The starting design was a nanobody modelled against an SH3b domain-containing protein from Paenalcaligenes, with all three of its CDR loops and part of its framework resting on the target. Every structure here was computed, and every effect was judged from a predicted interface rather than measured.

Target sequence: MHILTEAANWLWLQQQVNVSALARHLEVSPRAAQKILVQLETQTIVKQQPSGWTVTPMPAHFFQKKGRSLGRTLTIYQRPRHGSQVIGVIAPHVDFLTHQQRSSWWLVCNSQGRIGYIDTDALRLVQLDAP

Starting nanobody: DVQLVESGGGLVQAGGSLRLSCAASGFTFSDYYMYWGRQAPGKGREWVSDISPSGRHTYYASSVKGRFTISRDNAKNTLYLQMNNLKPEDTALYYCVKLQLTDSNNPVPVWGQGTQVTVSS

A model of the two together, with the target as the first chain:
Amino acid sequence: MHILTEAANWLWLQQQVNVSALARHLEVSPRAAQKILVQLETQTIVKQQPSGWTVTPMPAHFFQKKGRSLGRTLTIYQRPRHGSQVIGVIAPHVDFLTHQQRSSWWLVCNSQGRIGYIDTDALRLVQLDAP
Amino acid sequence: DVQLVESGGGLVQAGGSLRLSCAASGFTFSDYYMYWGRQAPGKGREWVSDISPSGRHTYYASSVKGRFTISRDNAKNTLYLQMNNLKPEDTALYYCVKLQLTDSNNPVPVWGQGTQVTVSS
Repeated sequence: MHILTEAANWLWLQQQVNVSALARHLEVSPRAAQKILVQLETQTIVKQQPSGWTVTPMPAHFFQKKGRSLGRTLTIYQRPRHGSQVIGVIAPHVDFLTHQQRSSWWLVCNSQGRIGYIDTDALRLVQLDAP
Repeated sequence: DVQLVESGGGLVQAGGSLRLSCAASGFTFSDYYMYWGRQAPGKGREWVSDISPSGRHTYYASSVKGRFTISRDNAKNTLYLQMNNLKPEDTALYYCVKLQLTDSNNPVPVWGQGTQVTVSS
């Protein structure tokens, strides 16, 4: 997943911009996080104002698709990569909500209020519906 | 309605300890991940810790790991944060959080009103 897409997802979920927290989440320097914010501003995802950075509202129906694993426990990762912290699981045949992006890494929200990333390349998944 | 009511904050000297509580109602508490957040004066909100529905798995921000312990009592619908070896940097309004899906399936945090922790040097 492109780091700008990951950053946008995280900022929409936070609904505020804390440069140090963004840098810690992305595992980059604060200077690199600032450069990411400048690039996201060109995409109108954030805006620099005298009071600091602000983020646009999360898109309506952000979690617009439903998914279900057919054969495996899905591992939920903090970041869209296998080296990141494991933060939860989804049991086989349990429904979840997803924000599908142009990546094998899907941002998911489970019924227990856990948000994180699953890798869809190695797993059998059924996308059930749009909302 | 979901209600989250924090307590246990106060004034403490550096190196001291406090135990925060969050009484939860209006939802099936044992079904949800629960979160502690904080907001220091003049700063944005910061994630501190979270805990799985059963209490088996706990997660911490690097700034508090080894000093803070999250726990829950599902029979009492109560979330806890044991804070040890407190530092002036820990001075903040502390609040518990539940994520709620809106009608549009977007998650929105539901915050308690918070409990103030002030750590003097």

Residues are numbered sequentially along each chain, not by an antibody scheme. The binder's Tyr32, Tyr33 and Pro53 gathered around target Gln112, while its Tyr35 and Asp50 engaged target Arg114. CDR3 stretched from target Gly113 and Ile115 to the target loop spanning Met58 to Phe63. Each mutant was compared with the parent sequence, meaning the best design up to that point.

Phe29→Leu/Tyr33→His made predicted binding much weaker. Binder Phe29 had no steady contact, but Tyr33 had packed against target Gln112 and Arg114 and shared a backbone hydrogen bond with Gln112. The smaller histidine ring may have covered this surface poorly, although the mutant could not be placed reliably enough to tell.

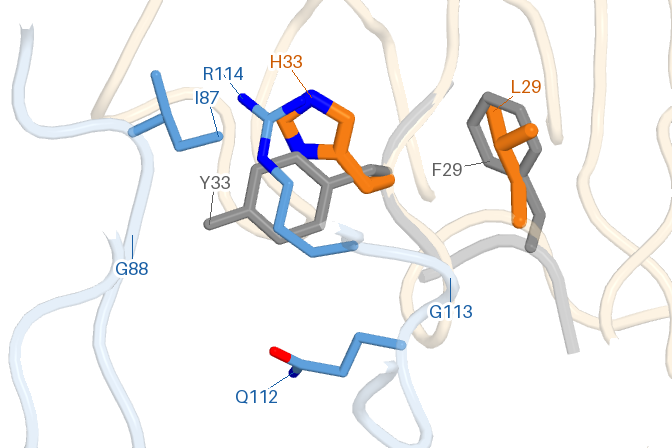
Tyr33→His and Phe29→Leu on the parent's pose near target Gln112 and Arg114, with old side chains gray, new ones orange and target residues blue. Each close-up shows one of several predicted models, with close polar atoms joined by dashes; some don't hold up in repeat predictions, and the text doesn't count them.

Modelled binding after Tyr33→Met/Tyr35→Thr/Asn106→Val was far weaker, and no dependable complex emerged. Binder Tyr35 had hydrogen-bonded to target Arg114 and the Gly113 backbone, and binder Asn106 to the backbone of target Pro59 and Phe62. Threonine lacks tyrosine's reach and valine has no polar side chain, so both patches may have suffered.

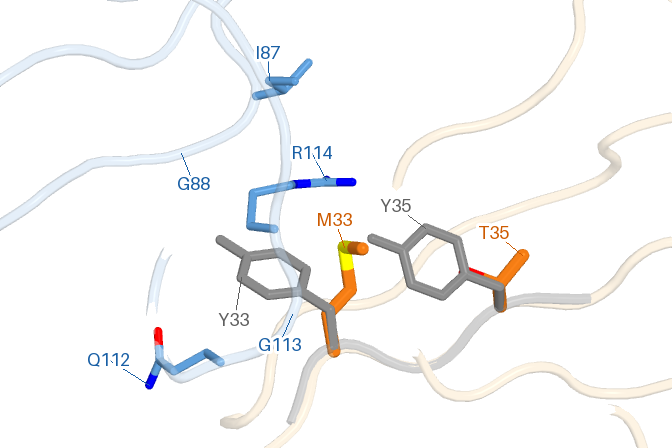
Tyr33→Met and Tyr35→Thr on the parent's pose, beside target Gln112, Gly113 and Arg114.

In silico, Tyr33→Arg/Asn105→Gly/Val108→Pro sharply lowered affinity for the target and left the binder's position uncertain. Arginine would have brought a positive charge close to target Arg114, and glycine removed the side chain that had rested on target Leu97. Binder Val108 had no lasting contact, though a proline there could have reshaped CDR3.

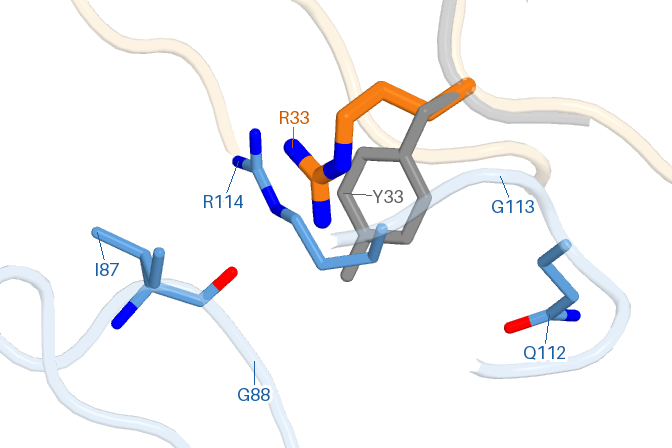
Tyr33→Arg on the parent's pose, with target Ile87, Gln112 and Arg114.

Tyr33→Met/Leu99→Tyr/Asn105→Tyr made computed binding much weaker. Binder Leu99 had fitted against target Gly113 and Ile115, and binder Asn105 against target Leu97. Bulky rings might have crowded these sites just as position 33 lost its own ring, but there was no trustworthy structure in which to check.

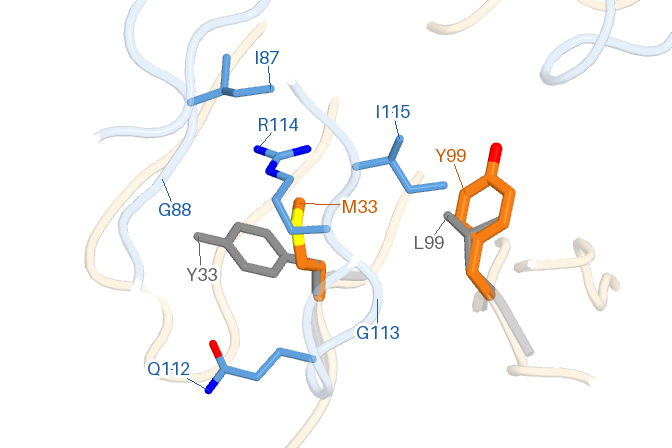
Tyr33→Met and Leu99→Tyr on the parent's pose, along target Gln112 to Ile115.

Binding after Pro53→His/Leu99→Met was predicted to be far weaker, with no settled arrangement of the partners. Keeping binder Tyr33 was therefore not enough. The compact proline against target Gln112 and the branched leucine against target Gly113 and Ile115 may have offered a fit that histidine or flexible methionine could not reproduce.

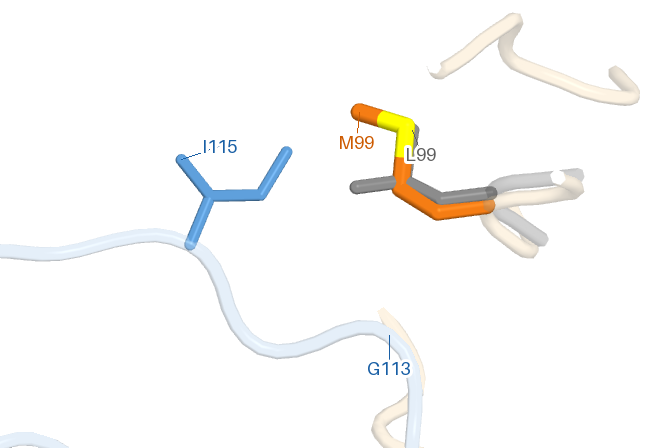
Leu99→Met beside target Gly113 and Ile115.

In silico, Tyr33→Glu/Ser104→Asp greatly reduced affinity, and the binder found no clear seat. Binder Ser104 had lain against target His61. Glutamate at position 33 might seem a natural partner for target Arg114, but any attraction apparently failed to offset the lost aromatic packing, the new charge in CDR3, or both.

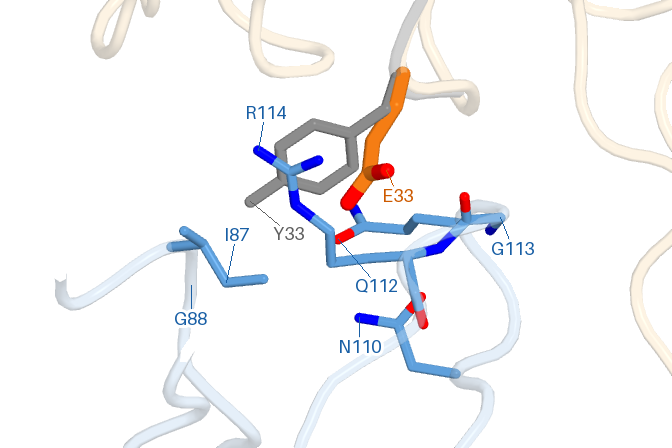
Tyr33→Glu on the parent's pose, near target Asn110, Gln112 and Arg114.

Tyr33→Ala/Asn105→Pro made expected binding far weaker. Alanine left only a methyl group where a ring had covered target Gln112 and Arg114, while proline restricted the binder's backbone near target Leu97. Either could explain why no convincing complex was obtained.

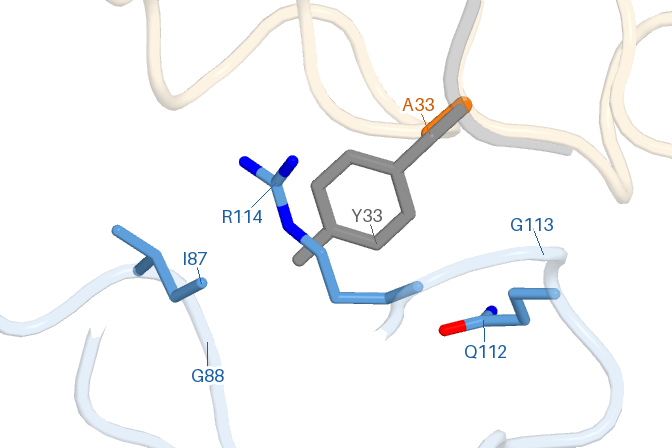
Tyr33→Ala on the parent's pose, facing target Gln112, Gly113 and Arg114.

Predicted binding after Asp103→Ser/Asn105→Gly was stronger, and this mutant became the parent sequence. Ser103 only grazed target Lys66, where aspartate had made no steady contact, and Gly105 kept little of the packing on target Leu97. The gains lay nearby: binder Leu101 met target Ser111, binder Asn106 bonded to the backbone of target Phe63, and binder Pro107 exchanged target Met58 and Ile115 for Cys109. Binder Ser104 meanwhile left target His61. Smaller residues probably allowed CDR3 to resettle.

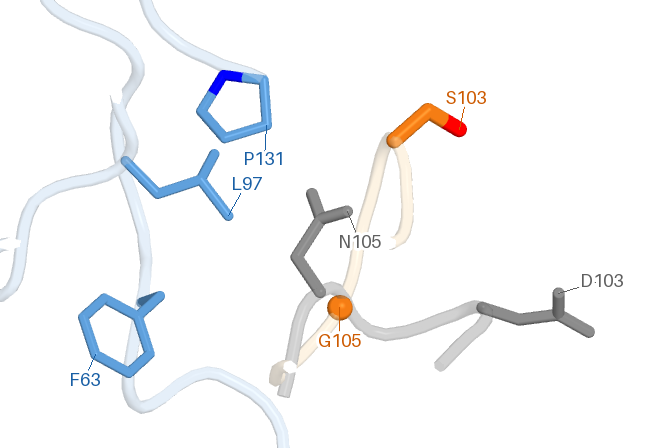
Asn105→Gly and Asp103→Ser, with target Phe63, Leu97 and Pro131.

Tyr35→Met/Asp50→Arg made modelled binding much weaker, leaving no reliable placement. Binder Asp50 had formed a salt bridge with target Arg114, so reversing its charge probably turned attraction into repulsion. Methionine also lacked the hydroxyl that tyrosine had offered to the backbone of target Gly113.

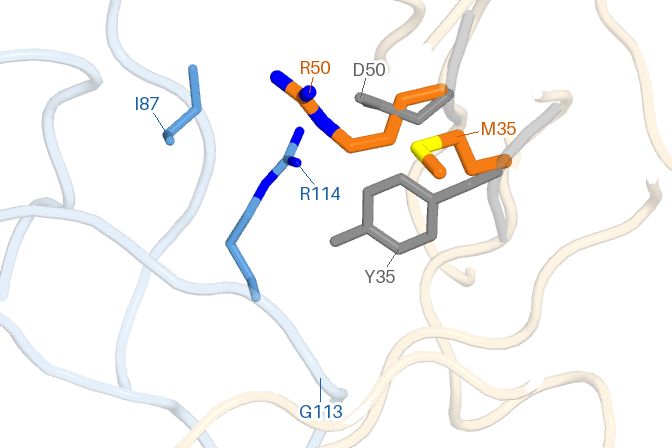
Asp50→Arg and Tyr35→Met on the parent's pose, near target Ile87, Gly113 and Arg114.

Computed binding after Tyr59→Leu/Asn106→Tyr/Pro107→Val was far weaker, and the complex was ill defined. Binder Tyr59 had packed against target Gln85 and Ile87. In CDR3, Asn106 had bonded to the backbone of target Pro59 and Phe63, with Pro107 lying against target Phe63 and Cys109. Replacing a small amide and a rigid ring together plausibly undid that close fit.

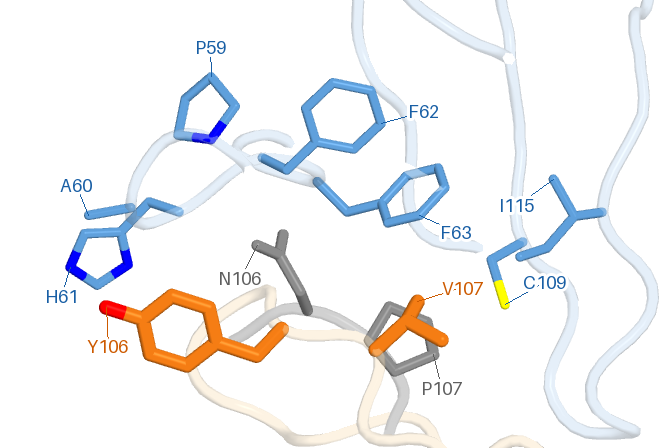
Asn106→Tyr and Pro107→Val beside target Pro59 to Phe63, Cys109 and Ile115.

In silico, Asp31→Tyr/Tyr33→Arg lowered affinity steeply and gave no credible binding geometry. Binder Asp31 had merely brushed target Gln112, whereas Tyr33 in this parent added a hydrogen bond with the backbone of target Ile87 to its earlier contacts. Losing the tyrosine was thus the likelier cause.

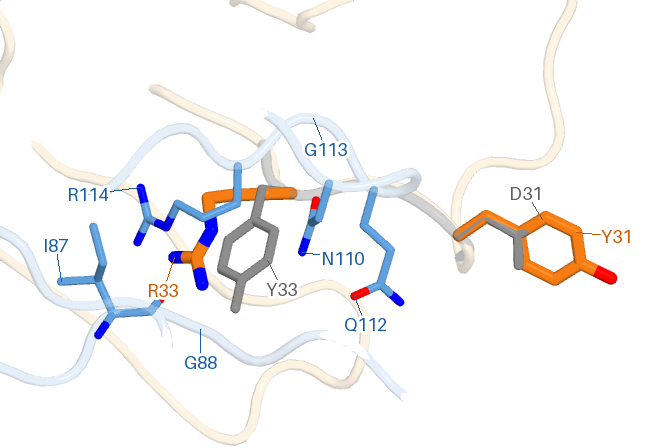
Tyr33→Arg and Asp31→Tyr on the parent's pose, with target Ile87, Gln112 and Arg114.

Tyr33→Arg/Thr58→Ala made predicted binding much weaker, again without a secure placement. Binder Thr58 had no regular partner on the target. The same arginine had now fared badly alongside different companions, which strengthened the inference that it was a poor substitute for tyrosine beside target Arg114.

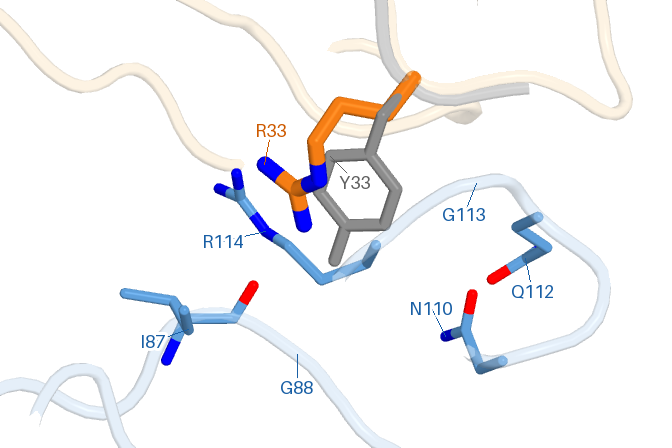
Tyr33→Arg on the parent's pose, among target Ile87, Asn110, Gln112 and Arg114.

Asp31→Glu/His57→Tyr/Gly105→Asp made predicted binding stronger, and all three substitutions passed into the parent sequence. Tyr57 lay across target Val86, Ile87 and Gly88, where histidine had made no steady contact. Unlike glycine, Asp105 packed against target His61, hydrogen-bonded to its side chain and backbone, and paired its own backbone with that of target Phe63. Glu31 still only skimmed target Gln112, so the other two substitutions probably mattered more, though neither was tested alone.

Elsewhere, binder Trp47 gained a hydrogen bond to the backbone of target Leu13, the backbone of binder Thr58 bonded to target Gln85, and binder Tyr33 extended its packing to target Gly113. A salt bridge between binder Glu46 and target Arg24 was lost, as was the packing of binder Tyr59 against target Gln85.

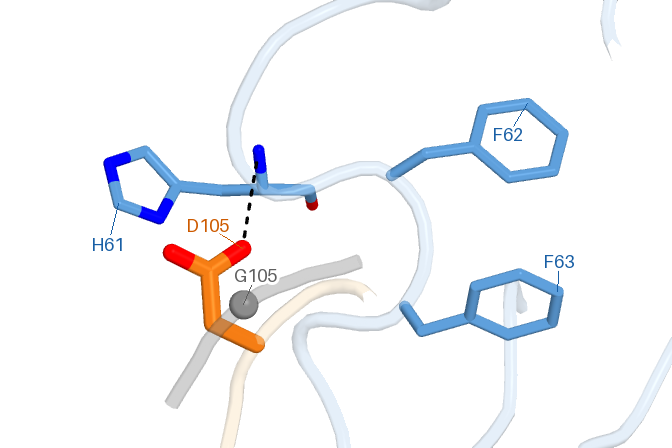
Gly105→Asp beside target His61, Phe62 and Phe63.

Binding after Glu31→Lys/Tyr33→Asn/Tyr57→His was expected to be far weaker. The mutant gave up both the tyrosine at target Gln112 and Arg114 and the one covering target Val86 to Gly88, and its own contacts could not be established. Those losses probably outweighed the charge reversal at the lightly engaged position 31.

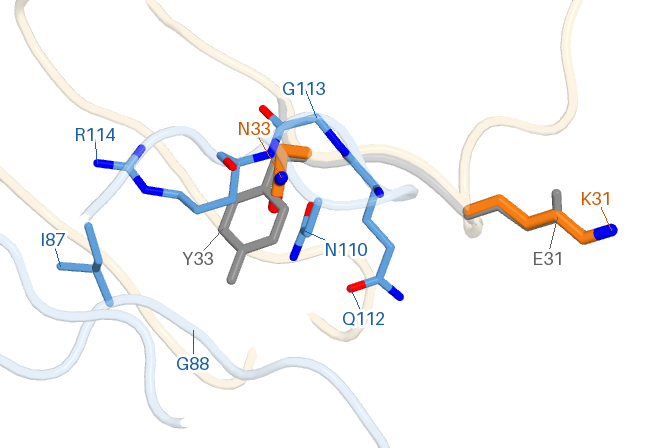
Tyr33→Asn and Glu31→Lys on the parent's pose, near target Ile87, Gln112 and Arg114.

In silico, Tyr32→Ser/Tyr57→Phe/Ser104→Asn lowered affinity for the target. Phe57 preserved the packing on target Val86 to Gly88 and also reached Val89, but Ser32 retained little of tyrosine's contact with target Gln112. Asn104 brushed only target Gln64, whereas serine had also brushed Phe63 and Leu97. Binder Asp105 lost its packing on target His61 and its bond to that residue's backbone. These losses seemed to outweigh the gains, which included binder Leu101 meeting target Gly113.

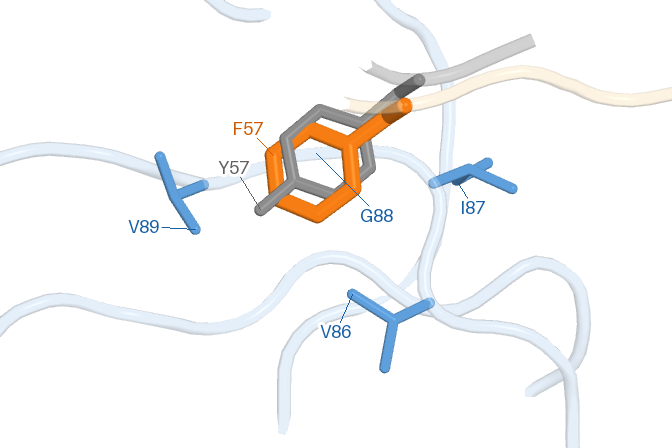
Tyr57→Phe against target Val86, Ile87, Gly88 and Val89.

Pro53→Tyr/Tyr59→Ile/Asp105→Pro made computed binding much weaker, with no well-defined complex. Proline has neither a carboxylate nor a backbone NH, so it was unlikely to sustain aspartate's hydrogen bonds to target His61 and Phe63. Isoleucine lacked the hydroxyl of Tyr59, which had bonded to target Gln78, and tyrosine at position 53 may have crowded target Gln112.

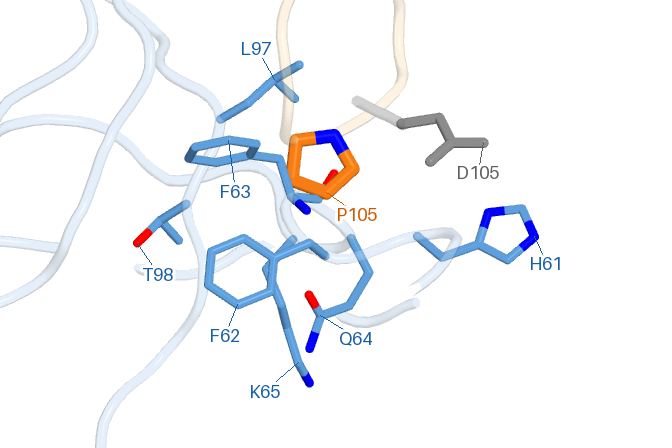
Asp105→Pro on the parent's pose, beside target His61 to Lys65 and Leu97.

Modelled binding after Tyr33→Arg/Tyr57→His was far weaker, and the binder's orientation was unresolved. Both tyrosines had contacted target Ile87, one by a hydrogen bond and the other by packing. Since earlier parents had docked with His57, the arginine was the more probable source of so large a drop.

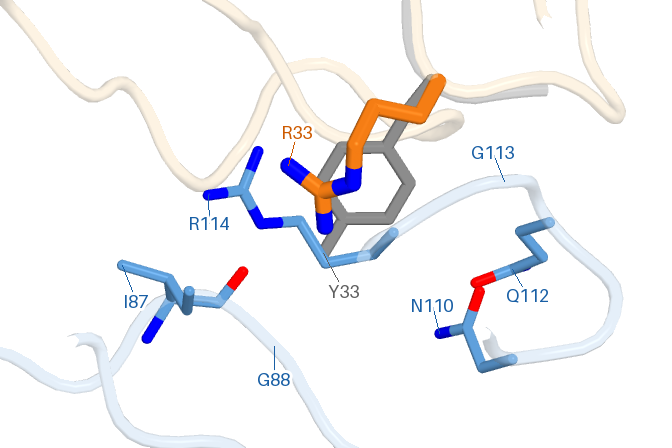
Tyr33→Arg on the parent's pose, with target Ile87, Gly88, Gln112 and Arg114.

In silico, Tyr32→Gln/Tyr57→Trp/Thr58→Arg greatly lowered affinity. Trp57 covered target Val86 to Val89, but Gln32 only skirted target Ser111 to Gly113, and Arg58 lost the backbone hydrogen bond to target Gln85. Binder Trp47 also released target Leu13, and binder Asp105 again loosened its hold on target His61. Broader coverage at one site apparently could not compensate for a poorer fit across the rest.

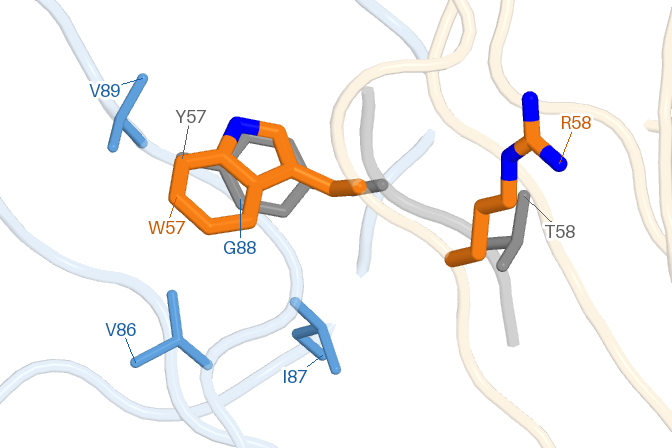
Tyr57→Trp and Thr58→Arg beside target Val86 to Val89.

The best design overall carried Asp31→Glu/His57→Tyr/Asp103→Ser/Asn105→Asp relative to the start. Its predicted binding was far better than that of the starting nanobody, although confidence in its modelled interface was only moderate.

Final nanobody: DVQLVESGGGLVQAGGSLRLSCAASGFTFSEYYMYWGRQAPGKGREWVSDISPSGRYTYYASSVKGRFTISRDNAKNTLYLQMNNLKPEDTALYYCVKLQLTSSDNPVPVWGQGTQVTVSS

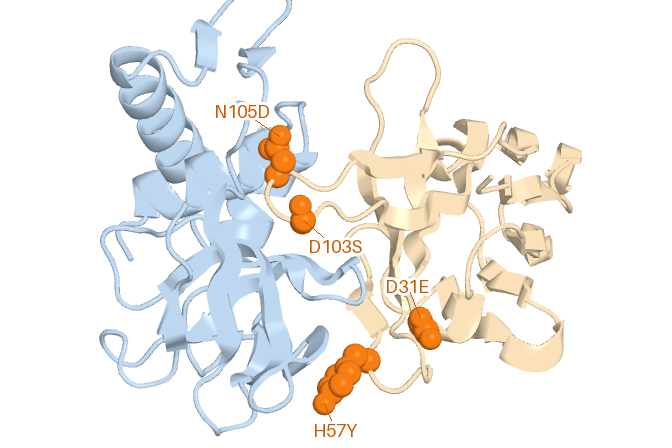
The whole final complex, with the target pale blue, the binder pale orange and the side chains that differ from the start as orange spheres.

The predictions favored a binder that engaged three patches of this target together. Around target Gln112 to Ile115, they favored tyrosines at binder positions 32, 33 and 35 for packing and hydrogen bonds, an acidic Asp50 facing target Arg114, and the compact nonpolar shapes of Pro53 and Leu99. At the target loop from Met58 to Phe63, they favored short polar side chains at binder positions 105 and 106, aspartate and asparagine, followed by a rigid Pro107. Along target Val86 to Gly88 they favored binder Tyr57, with Thr58 and Tyr59 bonding to target Gln85 and Gln78 nearby.

The changes to avoid were replacing binder Tyr33, putting positive charge beside target Arg114, removing the ring from binder Tyr32, and placing proline at 105 or bulky rings at 99, 105 or 106 in CDR3. Because substitutions always came in groups, each of these preferences remained an inference. Taken together, the predictions favored adding contacts in CDR2 and CDR3 while preserving the hold on target Gln112 and Arg114.